The target was a bacterial HPr family phosphocarrier protein: MSKAALSHKKAKIPVVEKELWVENRLGLHARPAAQITMLARRFEGELVLEKDGTRANAKDLLSLLALDCPQGTRLVLRSTGPQAQEAAAALFSLFASKFGEK

The starting binder was a nanobody (VHH): EVQLVESGGGLVQPGRSLTLSCAASGFTSDKDLMGWYRQAPGKQRELVAAIVEEYGSYIDSVRGRFTISRDNAKNSIYLQMNSLRPEDTALYYCARWYSDIYPEKEKTYWGQGTQVTVSS

Co-folded model of the target and the binder:
Amino acid sequence: MSKAALSHKKAKIPVVEKELWVENRLGLHARPAAQITMLARRFEGELVLEKDGTRANAKDLLSLLALDCPQGTRLVLRSTGPQAQEAAAALFSLFASKFGEK
Amino acid sequence: EVQLVESGGGLVQPGRSLTLSCAASGFTSDKDLMGWYRQAPGKQRELVAAIVEEYGSYIDSVRGRFTISRDNAKNSIYLQMNSLRPEDTALYYCARWYSDIYPEKEKTYWGQGTQVTVSS
């Protein structure tokens, strides 16, 4: 199967990893951070955004703001749990829509 | 026009508590993003706590000691500050960043702040 299966064997919990890009002009300021948090709260499991090794819980507004993500920032989403794929797809769509901003 | 009025600051000894209040003039929504900044002398303003709907978020240094809450009927938020420490000394500002009705045009507003001083 895959190398990822070995790294997650302890819990047998689904894990999805997805690359995301901050593409709106203003970056990940308070409004997009709130949208991410409200969407992430709808799903069970862990949702972590990582920038250059720094991790933030996507369900925690202040942790997201602390990442300091201007336009063009590359993030990796790690979504864990029974809804991992659904949550990752939802967050990907939110980023792709630029949070409804230019 | 939106105005935010902070109150509840004061001079207290370490270990004591204070409750800060912030009343917003005009109409607000429970989906508005509101919270508290603080600025200590010589330091940059930092976001301390924020609330959207019923979900509060905190910086690590205040987690477990501070609680943010909202009273939707009064268009107000509160910051309950327990176990205060000298490093909590700062001018505390209330802010609103997100309007549910006009998200792209909402500006964050601060009042003049309320001073919290924690000193022996």

The site was largely helical. The target's helices supplied nonpolar A30, A34, M38, L61, L62 and L65, along with R31 and R41, while its loops added R25, L26, H29, D60 and the terminal G100, E101 and K102. Numbering is sequential along each chain and follows no antibody convention. All structures and binding outcomes here were computed, and none was measured.

Each mutant was made from, and compared with, the best design so far. The first carried Y58K in CDR2. The starting design could not be placed reliably on the target, so the tyrosine's partners were unknown. Computed binding went down. The mutant's placement was also uncertain, leaving no contacts to explain the cost of trading a ring for a flexible cation.

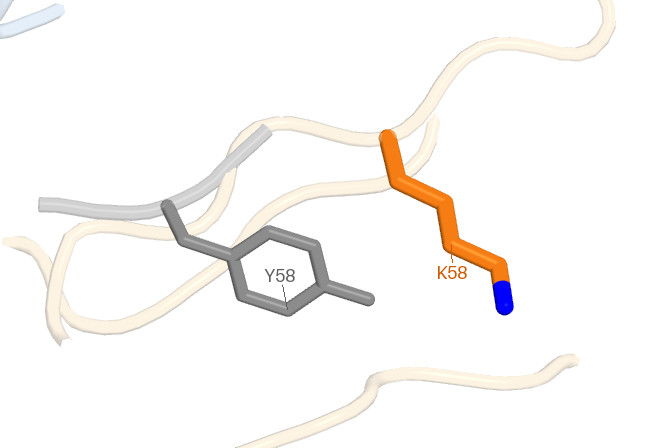
Y58K, with the old binder laid onto the new pose, the old side chain gray and the new one orange; target residues, blue when drawn, are out of range here. Each close-up shows one of several predicted models, with close polar atoms joined by dashes; the description keeps to bonds found in a majority of the models.

A50W+Y55D+Y98Q added bulk and a negative charge to CDR2 and replaced a CDR3 ring with an amide, all at positions without known partners. The combination was predicted to be damaging. No dependable pose emerged, and the loss could not be assigned to any one mutation.

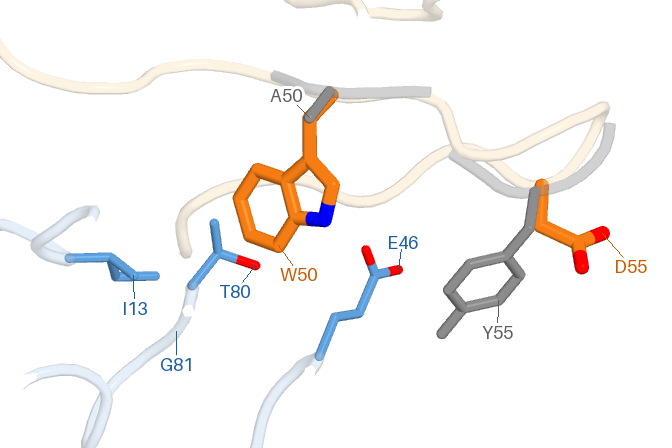
A50W and Y55D near target I13, E46, T80 and G81, with the old binder laid onto the new pose.

Y55Q changed the same CDR2 tyrosine alone, keeping hydrogen-bonding capacity while removing the ring. This lowered computed binding. The aromatic surface may have been useful, although the modelled complex was too uncertain to show how.

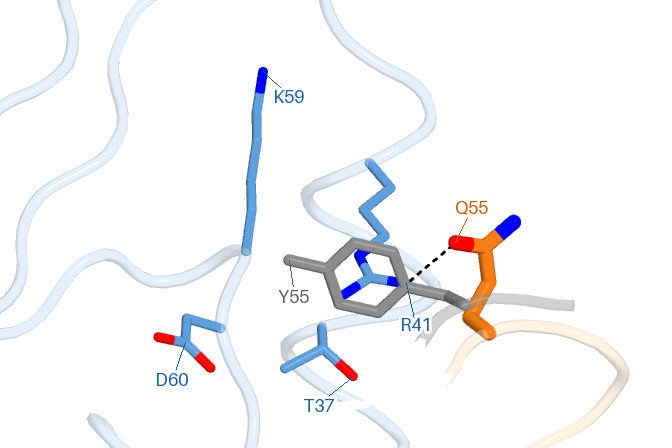
Y55Q with target T37, R41, K59 and D60.

V52N put a polar amide in place of a small, branched hydrocarbon in CDR2, whose contacts were likewise undefined. The prediction was a loss of binding. Without a settled pose, a preference for a nonpolar side chain was only a tentative inference.

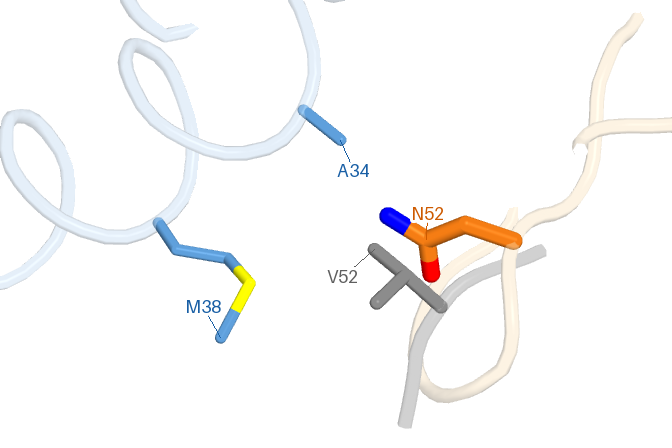
V52N beside target A34 and M38.

Y55W+I59P+Y98V enlarged the CDR2 ring, constrained the nearby backbone with proline and replaced a CDR3 tyrosine with valine. Together these mutations were predicted to be damaging. The complex remained poorly defined, so the effects of ring size and backbone shape could not be separated.

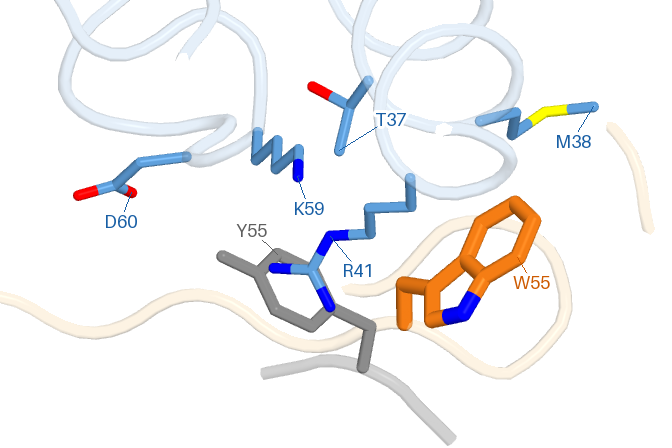
Y55W with target T37, M38, R41, K59 and D60.

In CDR3, E104D kept the negative charge but shortened the side chain by one methylene. Computed binding fell. The carboxylate's reach may have mattered, but neither design was positioned well enough to identify a partner.

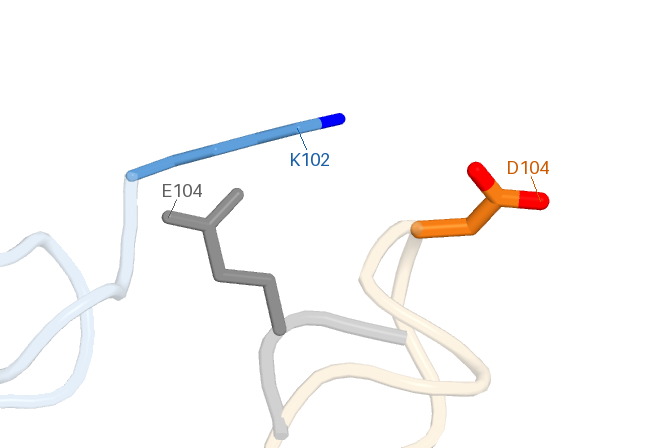
E104D and target K102, with the old binder laid onto the new pose.

S57V exchanged a small CDR2 hydroxyl, with no established partner, for a branched nonpolar group. The mutant was predicted to bind less well. Lost hydrogen bonding or added bulk could have been responsible, but the uncertain placement confirmed neither.

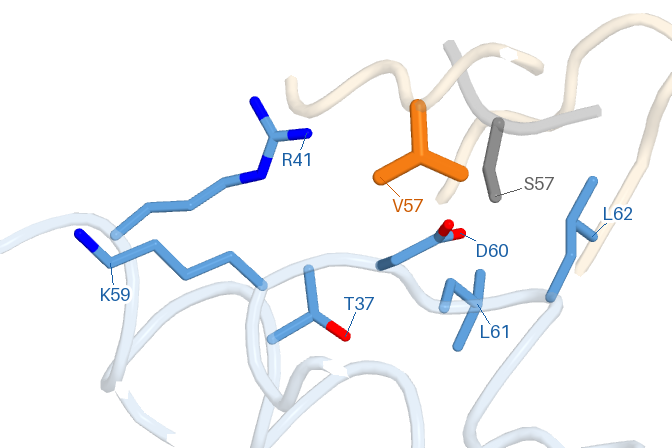
S57V with target T37, R41, K59, D60, L61 and L62.

L33W+Y58M+I59E placed a large ring in CDR1, and a flexible thioether and an acid in CDR2. Computed binding dropped. No reliable contacts were available to explain the result, and the starting sequence remained the best design so far.

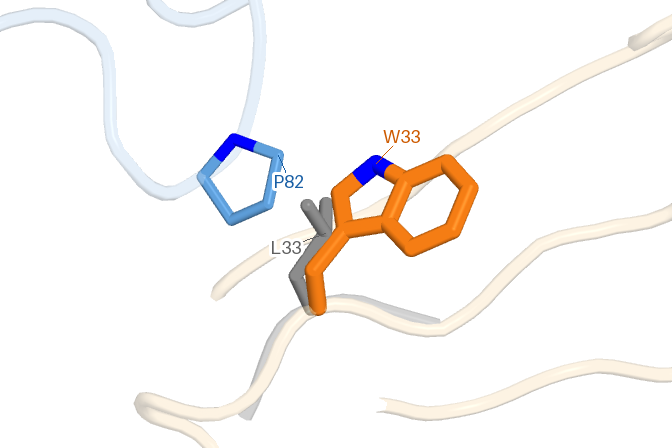
L33W and target P82, with the old binder laid onto the new pose.

P103G replaced a rigid CDR3 proline, whose contacts were unknown, with the most flexible residue. Computed binding went up, and the mutation was carried forward. The binder now had a credible pose, in which G103 only grazed target L26 and E101. With so little direct contact, the benefit probably came from letting the loop adopt a shape that proline had prevented.

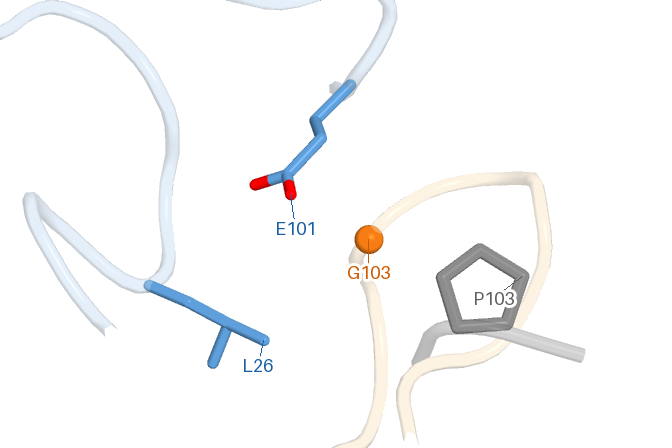
P103G near target L26 and E101, with the old binder laid onto the new pose.

S57H altered a CDR2 serine that, in this pose, hydrogen-bonded to target D60 and to the backbone of L61 and L62, while resting against L61. The mutation was predicted to be damaging. Histidine lay against target T37 and L61 but made none of those hydrogen bonds. A small hydroxyl appeared to suit this close approach to the backbone, which was also consistent with the result for valine.

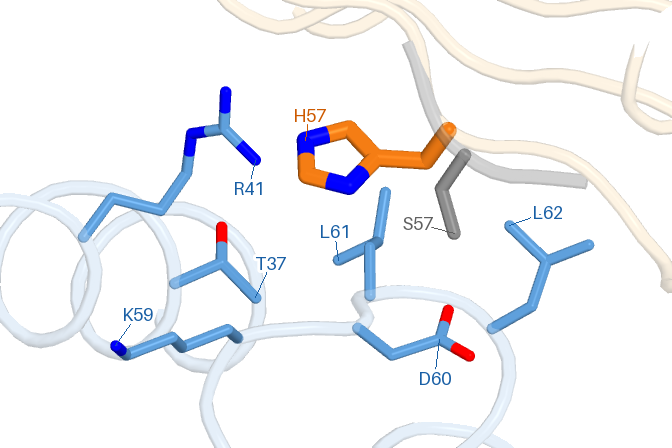
S57H with target T37, R41, K59, D60, L61 and L62.

L33V shortened a CDR1 side chain that sat against target A30 and L61. This was predicted to be advantageous, and V33 was kept. Valine touched the same two residues, so the contacts alone did not explain the gain. The smaller group may have fitted this nonpolar patch with less strain.

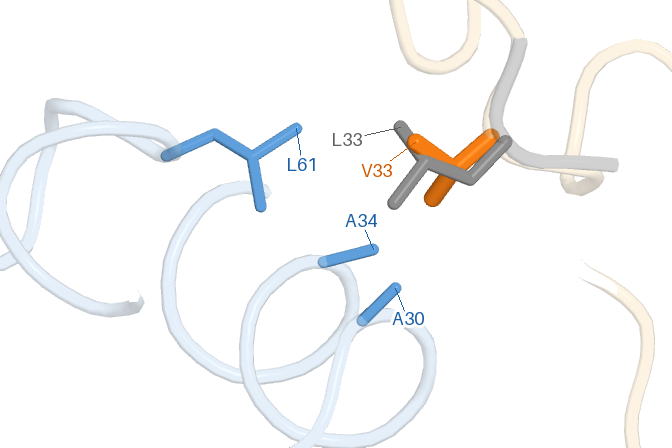
L33V beside target A30, A34 and L61.

W97L+I101P+K105W reworked CDR3, where W97 lay against target A30, I101 skimmed G100 and K105 brushed L26. Computed binding rose sharply, and all three mutations were retained. L97 still met target A30, P101 lightly touched R31 and G100, and W105 made only marginal contact with L26. The clearer changes lay elsewhere. Binder A50 gained packing against target L62, S57 gained a hydrogen bond to the L61 backbone, and framework R63 formed a salt bridge with D60, while binder E106 lost its packing against L26. The altered loop may have let the whole nanobody seat better, though no single mutation could be credited.

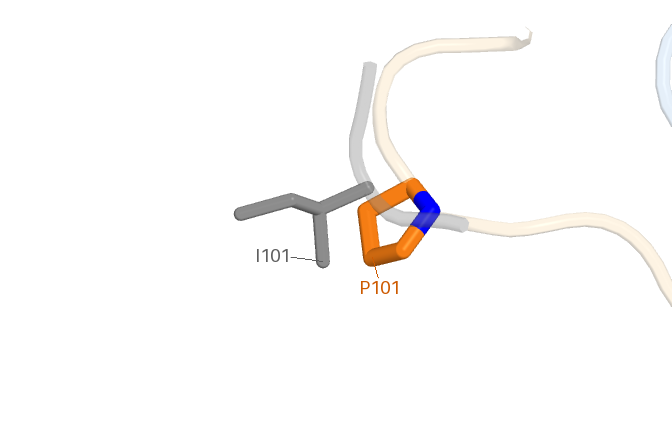
I101P, with no target residue near enough to be drawn.

A50F+I59L+L97Q changed two CDR2 residues and one in CDR3. Beforehand, A50 rested on target L62, I59 just reached the same leucine, and L97 contacted A30. Computed binding fell steeply. F50 now lay against target L61 and L65, and binder V33 lost its contact with L61, whereas L59 and Q97 kept their predecessors' partners. The phenyl ring may have wedged apart a closely fitted patch, but the polar glutamine or the change at position 59 could also have contributed.

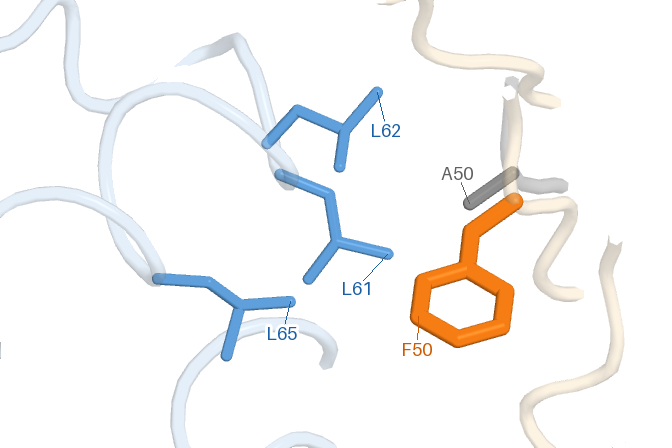
A50F among target L61, L62 and L65.

Y58V+L97F+S99T involved a CDR2 tyrosine that grazed target D60 and L62, the CDR3 leucine on A30, and a CDR3 serine that lightly touched H29 and R31. The set was predicted to be tolerated, with binding about unchanged, and it was not carried forward. V58 brushed only L62, F97 stayed on A30, and T99 fitted more closely against H29 and R31. Binder A50 and V52 gained packing with target L61, as did Y55 with M38, while S57 lost its packing with L61. These shifts may have offset one another, since the added contacts brought no net predicted benefit.

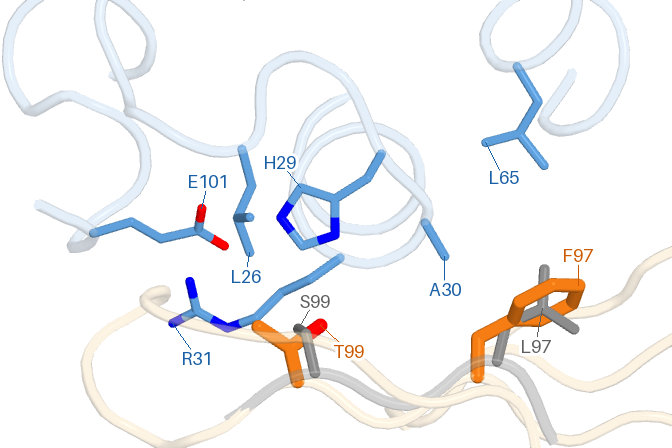
S99T and L97F with target L26, H29, A30, R31, L65 and E101.

L97R introduced a long, charged side chain where the CDR3 leucine met target A30. Computed binding went down. Arginine preserved that contact, and binder E106 even gained a hydrogen bond to the A30 backbone, so the contacts did not account for the loss. A plausible cost was the partial burial of a positive charge against a nonpolar surface.

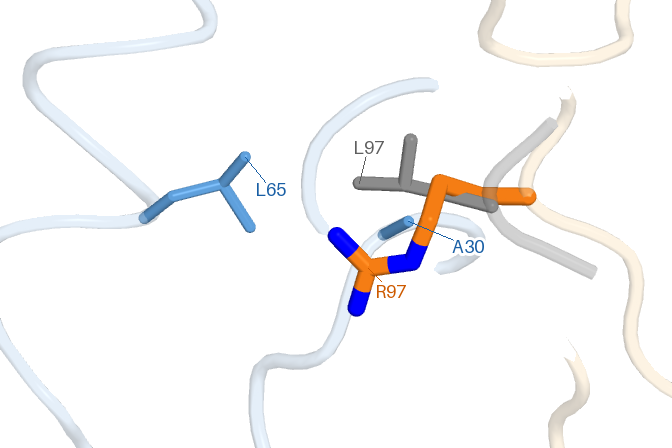
L97R beside target A30 and L65.

E106R reversed the charge of a CDR3 glutamate that both hydrogen-bonded to target H29 and lay against it. The mutation was predicted to be severely damaging. Arginine found no stable partner. Binder V33 also lost target L61, A50 lost L62, and Y102 lost its backbone hydrogen bond with K102. Such scattered losses suggested that the glutamate helped hold the entire binder in register.

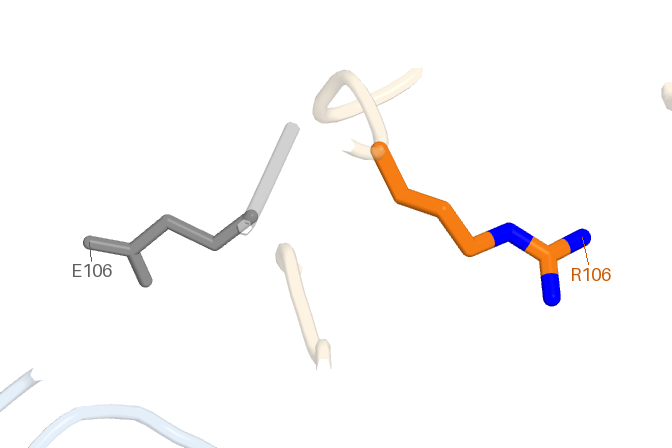
E106R, with the old binder laid onto the new pose and no target residue near enough to be drawn.

The best design overall carried L33V+W97L+I101P+P103G+K105W. It had a confidently modelled interface, and its computed binding was far above that of the start.

Its sequence was: EVQLVESGGGLVQPGRSLTLSCAASGFTSDKDVMGWYRQAPGKQRELVAAIVEEYGSYIDSVRGRFTISRDNAKNSIYLQMNSLRPEDTALYYCARLYSDPYGEWEKTYWGQGTQVTVSS

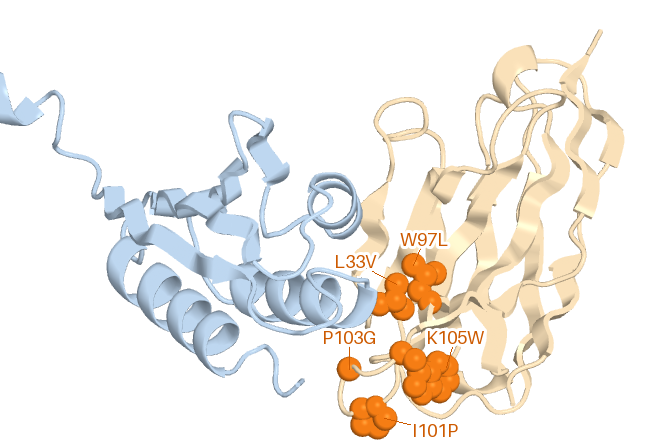
The whole final complex, with the target pale blue, the binder pale orange and the side chains that differ from the start as orange spheres.

The predictions favored a binder that covered the target's nonpolar helical surface with modestly sized hydrophobic side chains. Binder V33 lay on target A30 and L61, L47 and A50 on L62, V52 on A34 and M38, and L97 on A30. Binder E53 and Y55 extended the packing to target M38 and R41, respectively. Polar groups completed the interface: the small hydroxyl of binder S57 engaged target D60 and the backbone of L61 and L62, and the cation of R63 paired with D60. In CDR3, the acids E104 and E106 met target K102 and H29, respectively, and Y102 made a backbone-to-backbone hydrogen bond with K102. Glycine was preferred to proline at binder position 103, probably for the loop shape it allowed.

The same predictions argued against reversing the binder's charge at 106, shortening the acid at 104, replacing the serine at 57 with larger groups, or placing asparagine at 52 or arginine at 97. Glutamine at 55 and lysine at 58 were also disfavored, though, like the mutations at 52 and 104, only in the poorly placed starting design. Large rings at 33 and 50 appeared solely in combinations predicted to be damaging, which made them suspect without isolating their effect.